# Nanobody design against a DUF4142 domain-containing protein

The target was a DUF4142 domain-containing protein from Bacteroidales.

Target sequence: MKKFLFLTVALFTMSVSFSFAQTKAEIQASVDRNAKLQKLCAKQPKETGVSDVDAYVSGVYKAAIASLKSSELLHNLYYRQIGETKDGVTDANSNQPTVEELVALGETLTEEAASIAKAGKGAEAAIKSSKENKNPLKAVKIATAIGFTTDVYPILVEESSARISIIKKMIETAKSAKM

Starting nanobody: QVQLVESGGGLVQPGGSLRLSCAASGSVNKLSDNGWYRQAPGKQRELVAHISFSGLINYADSVKGRFTISRDNAKNTVYLQMNSLKPEDTAVYYCNENSDFSYYRTTPSDSEDSSWGQGTQVTVSS

Modelled complex:
């Protein structure tokens, strides 16, 4: 009986430790993706005057801004959950996140994943209108605007999927601690 | 280039309150963090309060519970409400806009990613 209890506790402790290490690595990858997104979005291209291009670029940009905010909250909730500070900064709210906070963010991340997928559907129309452009004065603006979406959209897709996996693990952790 | 202009400083008695404002104009970067820093004579500039681009807030331990940072994105203005002021709060207060994408940065930056106001004097004296 004591050997089974000790082995069960040891296996549970090791499993929890591996889960935390895996989630920490995923959070760091998310931080790195969001640092790149933030730099790209600081240089939003100006409107081109081609409506399909401008609608597509605006949709991707708005999705990226929403994603950056949600991912910052994800990182904040993660560090609150594990009780660690980064670079000596003390968050104004250092309490462990509640299950309700984590679930609410999970719902937002799911809605954003759908919005990101929807924003991507504008690419075909934007590319078609860019090929049909006969005005050489707009050509550089269009190339810059499409280049922005080419840089940003793949990162958004990767982040949206990774965040869903991360928040599910954080919710499981919070529910287990509550037990 | 963004231009930052602080206002609301002045002379106040211990226990008093002041509200600082930092108005941003020009090329405002809404993906930047905002902060209030202060520098007393003979000391290094230090963080007072910080608000990230998404609205996450932190404070220096010496002001936590007494000072409140807030931001009105529609007005491009950042505020510092300072209550229960003490003589050790006497300093020049600077607002900052920083596009160095670190939520956790507490050290003042002299890099081109950082913009500073001219400062406003706060004096807490009997």
């Amino acid at each position: 009986m004591k050997k089974f209890l000790f082995l069960t506790v040891a296996l549970f402790t090791m499993s929890v430790s591996f889960s935390f290490a895996q989630t920490k690595a995923e959070i760091q990858a998310s931080v790195d993706r969001n640092a790149k997104l933030q730099k790209l979005c600081a240089k939003q291209p100006k409107e081109t005057g081609v409506s399909d291009v401008d609608a597509y670029v605006s949709g991707v940009y708005k999705a990226a801004i929403a994603s950056l905010k949600s991912s910052e909250l994800l990182h904040n909730l993660y560090y609150r959950q594990i009780g660690e500070t980064k670079d000596g900064v003390t968050d104004a709210n250092s309490n462990q996140p509640t299950v309700e906070e984590l679930v609410a963010l999970g719902e937002t991340l799911t809605e954003e994943a759908a919005s990101i997928a929807k924003a991507g559907k504008g690419a075909e129309a934007a590319i078609k209108s860019s090929k049909e452009n006969k005005n050489p004065l707009k050509a550089v603006k269009i190339a810059t605007a499409i280049g922005f979406t080419t840089d940003v959209y793949p990162i958004l897709v990767e982040e949206s999927s990774a965040r869903i996996s991360i928040i599910k693990k954080m919710i499981e952790t919070a529910k287990s601690a509550k037990m | 280039q963004v231009q930052l202009v602080e206002s609301g400083g002045g002379l106040v008695q211990p226990g008093g309150s002041l509200r600082l404002s930092c108005a941003a104009s020009g090329s405002v970067n809404k993906l930047s963090d905002n902060g209030w820093y202060r520098q007393a004579p003979g000391k290094q500039r230090e963080l007072v309060a910080h608000i990230s681009f998404s609205g996450l807030i932190n404070y220096a331990d010496s002001v936590k519970g007494r000072f409140t940072i807030s931001r009105d994105n529609a007005k491009n203005t950042v505020y510092l409400q300072m209550n229960s002021l003490k003589p050790e709060d006497t300093a020049v207060y600077y607002c900052n806009e920083n596009s160095d994408f670190s939520y956790y940065r507490t050290t003042p930056s002299d890099s081109e990613d950082s913009s500073w106001g001219q400062g406003t004097q706060v004096t807490v004296s009997s």

All structures and outcomes described here were predicted by computation, and none was measured in an experiment.

## F53 and the middle of CDR3

The first variant changed F to L at position 53 of the nanobody, numbered sequentially along the chain rather than by an antibody scheme. This CDR2 phenylalanine had packed against L68, K69 and E72 on a target helix. The mutation was predicted to impair binding, and the variant could not be placed reliably on the target. Leucine is also hydrophobic, but it probably covered this surface less well than a broad, flat ring. The starting design remained the template, the best design so far and the basis for the next variant.

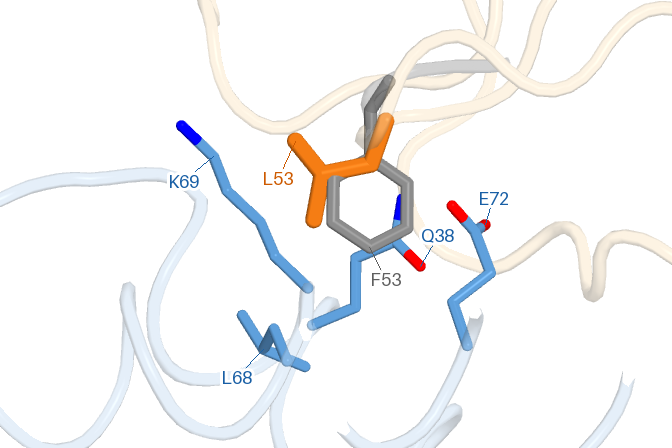
F to L at position 53 is shown near target Q38, L68, K69 and E72, with the old side chain gray, the new one orange and the target's residues blue. In every panel, a dashed line is a polar contact in that particular model; the discussion ignores those that don't recur across predictions.

In CDR3, Y to G at position 103 removed a tyrosine that had hydrogen-bonded to target D91. The modelled interaction got stronger, and this variant became the template. The glycine only grazed target D87, so its own contacts did not explain the gain. Losing the ring, or gaining backbone freedom, may have let the loop settle differently.

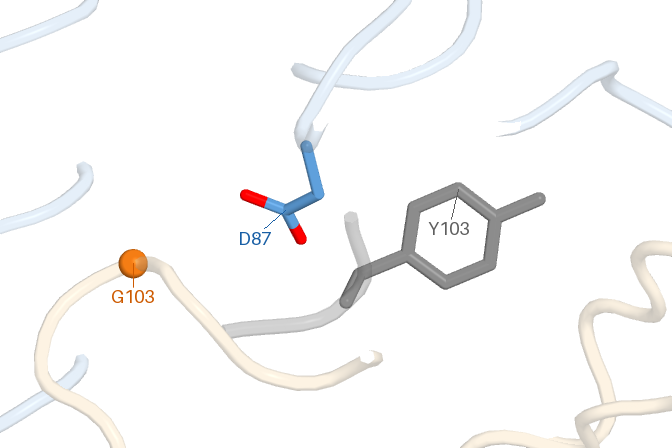
Y to G at position 103 is shown near target D87, with the old binder laid onto the new pose.

The next variant combined G to Y at position 103 with R to S at position 105. In the template, G103 lay at the edge of target D87, while R105 formed a hydrogen bond to target Q38 and a salt bridge with E72. The pair came out behind in the prediction and was dropped. The restored tyrosine only brushed target V31, and the serine hydrogen-bonded to D87 through both backbone and side chain. Either the lost salt bridge or the returning bulk could have been responsible.

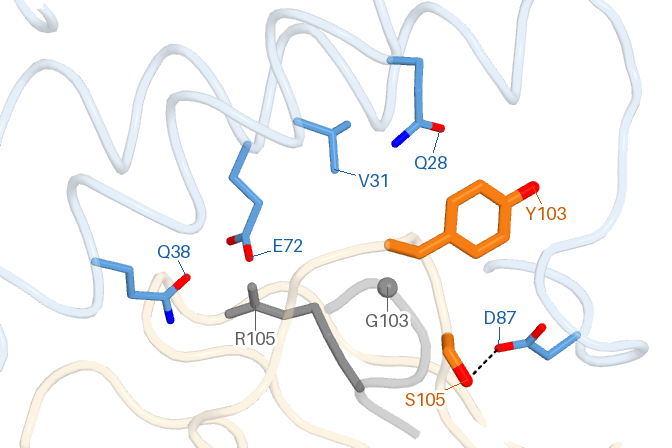
G to Y at position 103 and R to S at position 105 are shown with target V31, Q38, E72 and D87.

## CDR2 and CDR3 along the target helices

N to I at position 58 was paired with F to M at position 101. The CDR2 asparagine had rested on V89 in a target strand, and the CDR3 phenylalanine on helical target residues A35 and Q38. The modelled interface deteriorated sharply, and no dependable pose emerged. Isoleucine lacks a polar group and methionine lacks a rigid ring, but the two effects could not be separated. Neither mutation was kept.

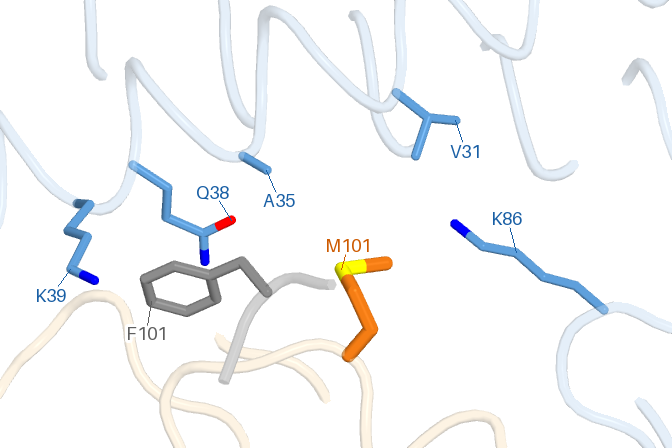
F to M at position 101 is shown near target V31, A35, Q38 and K39, with the variant laid onto the earlier design's pose.

Another variant carried S to R at position 54 and R to K at position 105. Binder S54 had packed on target K69 and hydrogen-bonded to E72, while R105 engaged Q38 and E72. The pair was predicted to destabilize the complex severely and was discarded, its position on the target left uncertain. Arginine may have been too large and too positive beside K69. Lysine preserved the charge at 105, but may not have reproduced arginine's hydrogen bonds.

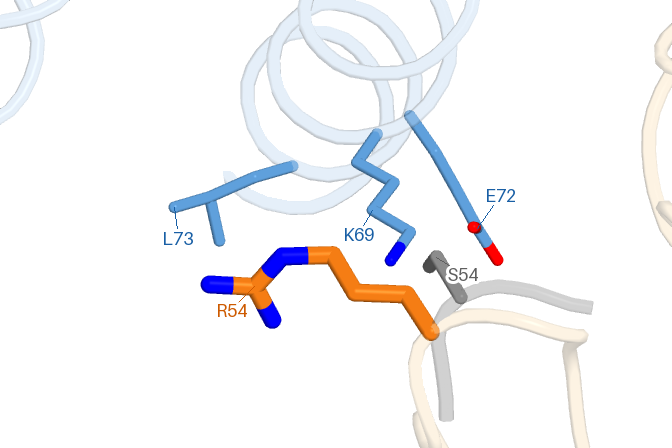
S to R at position 54 is shown with target K69, E72 and L73.

S to N at position 52 altered the other CDR2 serine that hydrogen-bonded to target E72. This variant fell far behind the template in the prediction and gave no trustworthy pose. Asparagine can also donate a hydrogen bond, so the result suggested that the site depended on the small size and placement of the serine hydroxyl. S52 stayed.

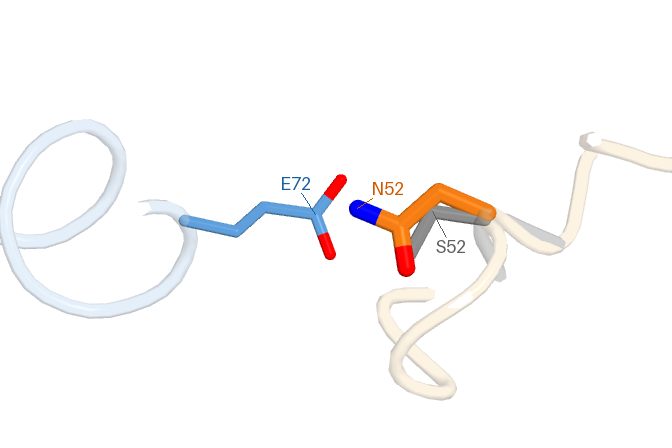
S to N at position 52 is shown near target E72, with the variant laid onto the earlier design's pose.

L to V at position 56 shortened a CDR2 side chain that lay against target E72 and N76. The modelled interaction got much weaker, and the complex had no well-defined arrangement. Valine branches close to the backbone and probably could not reach as far across the helix. The template kept its leucine.

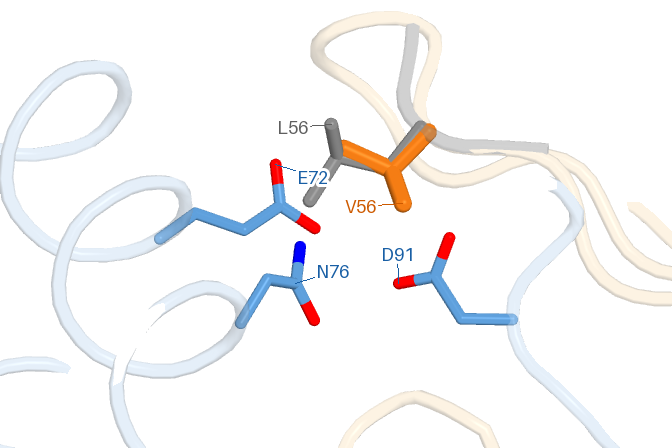
L to V at position 56 is shown with target E72, N76 and D91.

## Around the target's acidic side chains

D to S at position 33 was introduced together with F to E at position 101. The CDR1 aspartate had sat close to the like charge of target E72, and F101 had packed on target A35 and Q38. The variant was predicted to impair binding and was set aside.

S33 made no consistent target contact, E101 only skimmed Q38, and the pose shifted. Binder S54 gained a backbone hydrogen bond to target E72, binder Y104 met target H75, and binder T107 met target D87. Meanwhile, binder F53 lost a contact it had made with Q38 in the template. Any relief from charge repulsion was plausibly outweighed by the lost aromatic packing, although the serine was never tested alone.

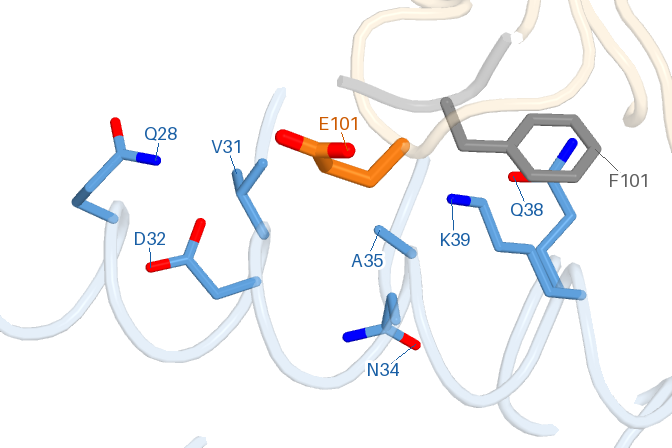
F to E at position 101 is shown with target V31, N34, A35, Q38 and K39.

L to Y at position 56 put a larger residue in place of the leucine that touched target E72 and N76. The prediction was essentially unchanged, and so the template stood. Tyrosine still packed on N76 and reached target D91, where it added packing and a hydrogen bond. However, it gave up E72, and binder T106 lost its contact with target V89. These gains and losses apparently balanced, consistent with a position that needed reach but accepted more than one shape.

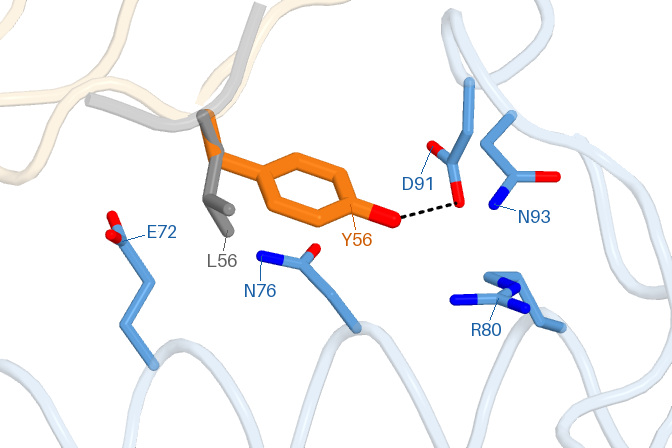
L to Y at position 56 is shown with target E72, N76 and D91.

In CDR3, Y to D at position 104 replaced a tyrosine that made only glancing contact with target D87 in the template. The modelled interface deteriorated badly, no reliable pose was found, and the mutation was dropped. So light a contact did not account for so large an effect. The new negative charge may have been repelled by D87, or the ring may have supported the loop's shape.

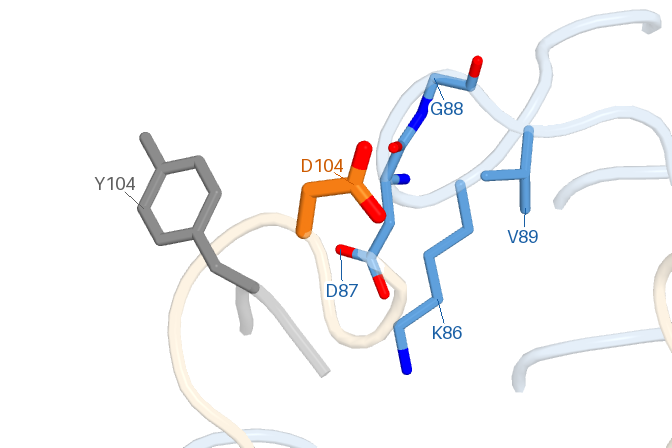
Y to D at position 104 is shown near target K86, D87, G88 and V89, with the variant laid onto the earlier design's pose.

F to L at position 53 was then tried on the G103 template, where the ring touched target Q38 as well as L68, K69 and E72. This time the mutation was predicted to destabilize the complex greatly, again leaving the pose unresolved. The losses in both backgrounds suggested that hydrophobicity alone could not replace the ring, and F53 was retained.

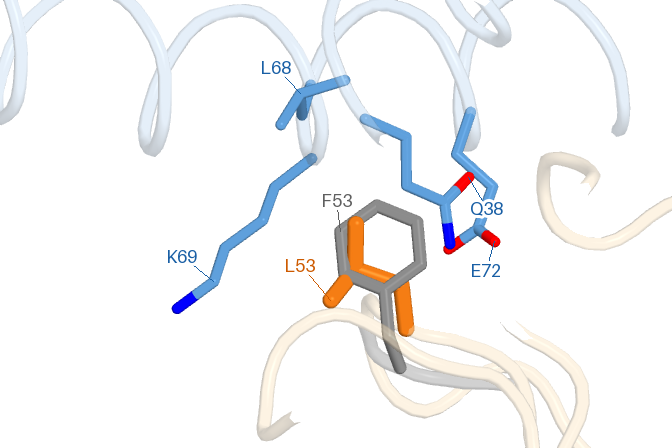
F to L at position 53 is shown with target Q38, L68, K69 and E72.

## The target's strand

N to Y at position 58 was combined with S to K at position 109. Binder N58 had packed on target V89, whereas S109 in CDR3 had no persistent target contact. The modelled interface improved, and both mutations entered the template.

Y58 hydrogen-bonded to target N76 and packed on T90 and D91. Its neighbors I57 and Y59 regained packing on target A92, and Y59 formed a backbone-to-backbone hydrogen bond with T90, although binder T106 lost touch with V89. The tyrosine probably helped seat CDR2 along the strand, with its ring providing surface and its hydroxyl a polar link. K109 made no lasting target contact, but a contribution from it could not be excluded.

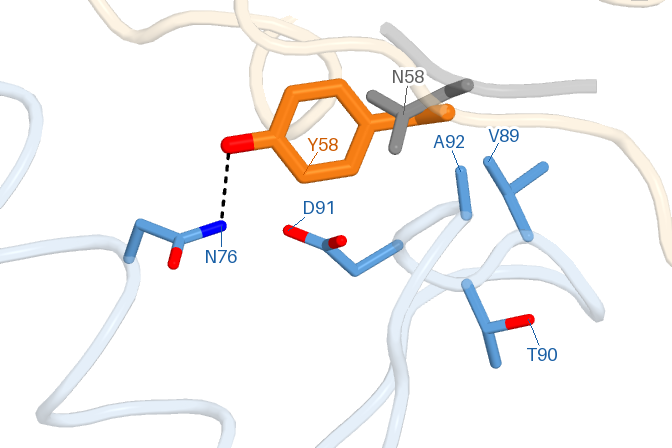
N to Y at position 58 is shown with target N76, V89, T90, D91 and A92.

## CDR3 between helix and loop

F to N at position 101 was paired with R to M at position 105. Binder F101 still lay on target A35 and Q38. In this template R105 occupied a different site, packing on target Y79, forming a salt bridge with E84 and hydrogen-bonding through its backbone to K86. The variant came out far behind in the prediction, lacked a credible pose and was not kept. It had removed both an aromatic surface and a positive charge, and either loss might have loosened CDR3.

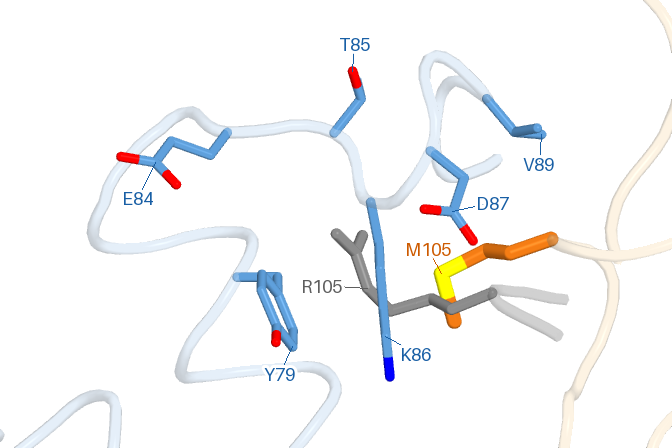
R to M at position 105 is shown with target Y79, E84, K86 and D87.

F to E at position 101 was next made alone, replacing the ring that packed on target A35 and Q38. The modelled interaction became far weaker, with no settled placement on the target, so F101 stayed. With no second mutation present, the loss could be assigned to this position. A charged carboxylate was probably a poor substitute for nonpolar packing, in keeping with the setbacks of the other variants that lacked this ring.

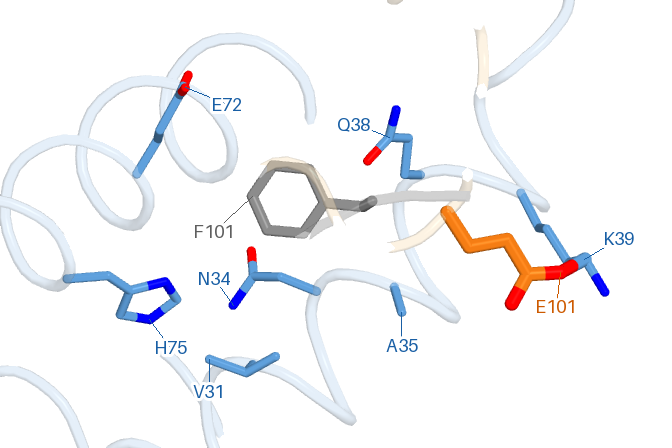
F to E at position 101 is shown with target V31, A35, Q38, E72 and H75.

D to N at position 100 neutralized the adjacent CDR3 residue, which had no steady contact with the target. The mutation was predicted to stabilize the complex and was carried forward. N100 itself scarcely touched target Q38, but binder F101 gained packing on target V31 and L68 and a backbone hydrogen bond to Q38. The benefit therefore seemed indirect: removing the charge may have let the neighboring ring sit more snugly against the helices.

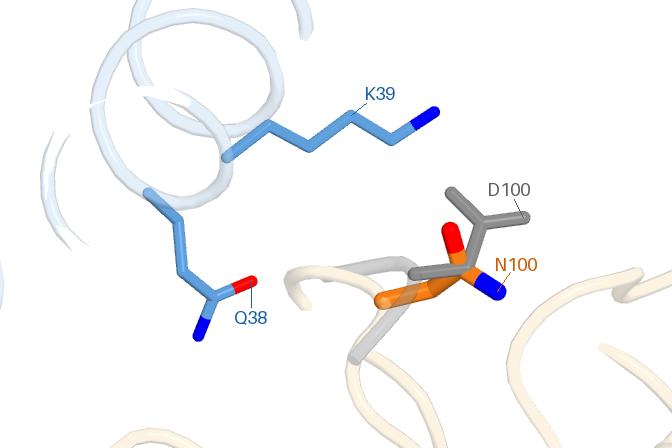
D to N at position 100 is shown with target Q38 and K39.

## What the target wanted from a binder

The N100 variant was the best design overall. It carried N to Y at position 58, D to N at position 100, Y to G at position 103 and S to K at position 109. It came out far ahead of the starting nanobody in the prediction, and its interface was modelled with confidence.

Final nanobody: QVQLVESGGGLVQPGGSLRLSCAASGSVNKLSDNGWYRQAPGKQRELVAHISFSGLIYYADSVKGRFTISRDNAKNTVYLQMNSLKPEDTAVYYCNENSNFSGYRTTPKDSEDSSWGQGTQVTVSS

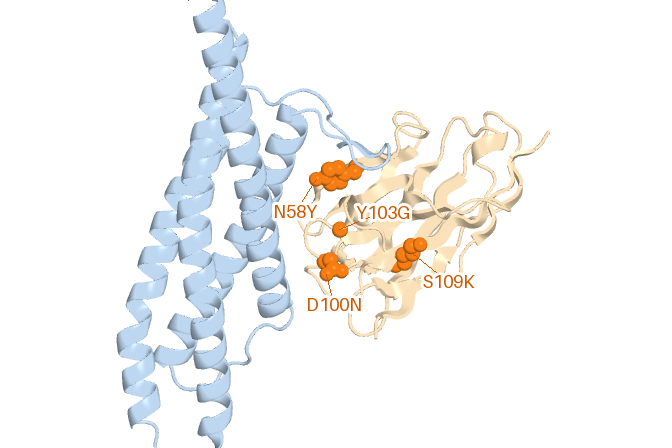
The whole final complex is shown with the target pale blue, the binder pale orange and the side chains that differ from the start as orange spheres.

On the target's helices, the predictions favored aromatic rings at binder positions 53 and 101. F53 covered L68, K69 and E72, while F101 spread from V31 and Q38 across to H75. Target E72 was well served by the small hydroxyl side chains of S52 and S54, and position 56 needed the reach of leucine or tyrosine to meet N76. Binder L31, never varied, added packing on target Q38, C41 and I65.

Along the target's strand, the favored design had tyrosine at 58 and backbone hydrogen bonds from binder I57 and Y59 to target A92 and T90. Framework residues L47, D61 and K64 extended this contact over target G88 to D91. In CDR3, the predictions favored neutral asparagine at 100 and glycine at 103. The best design also retained arginine at 105, opposite target E84, although that position was only ever changed alongside another.

The predictions argued against leucine at 53, asparagine at 52, valine at 56, and acidic residues at 100, 101 or 104. Less certainly, since the evidence came from paired mutations, they also discouraged a large positive side chain at 54 and any replacement of R105.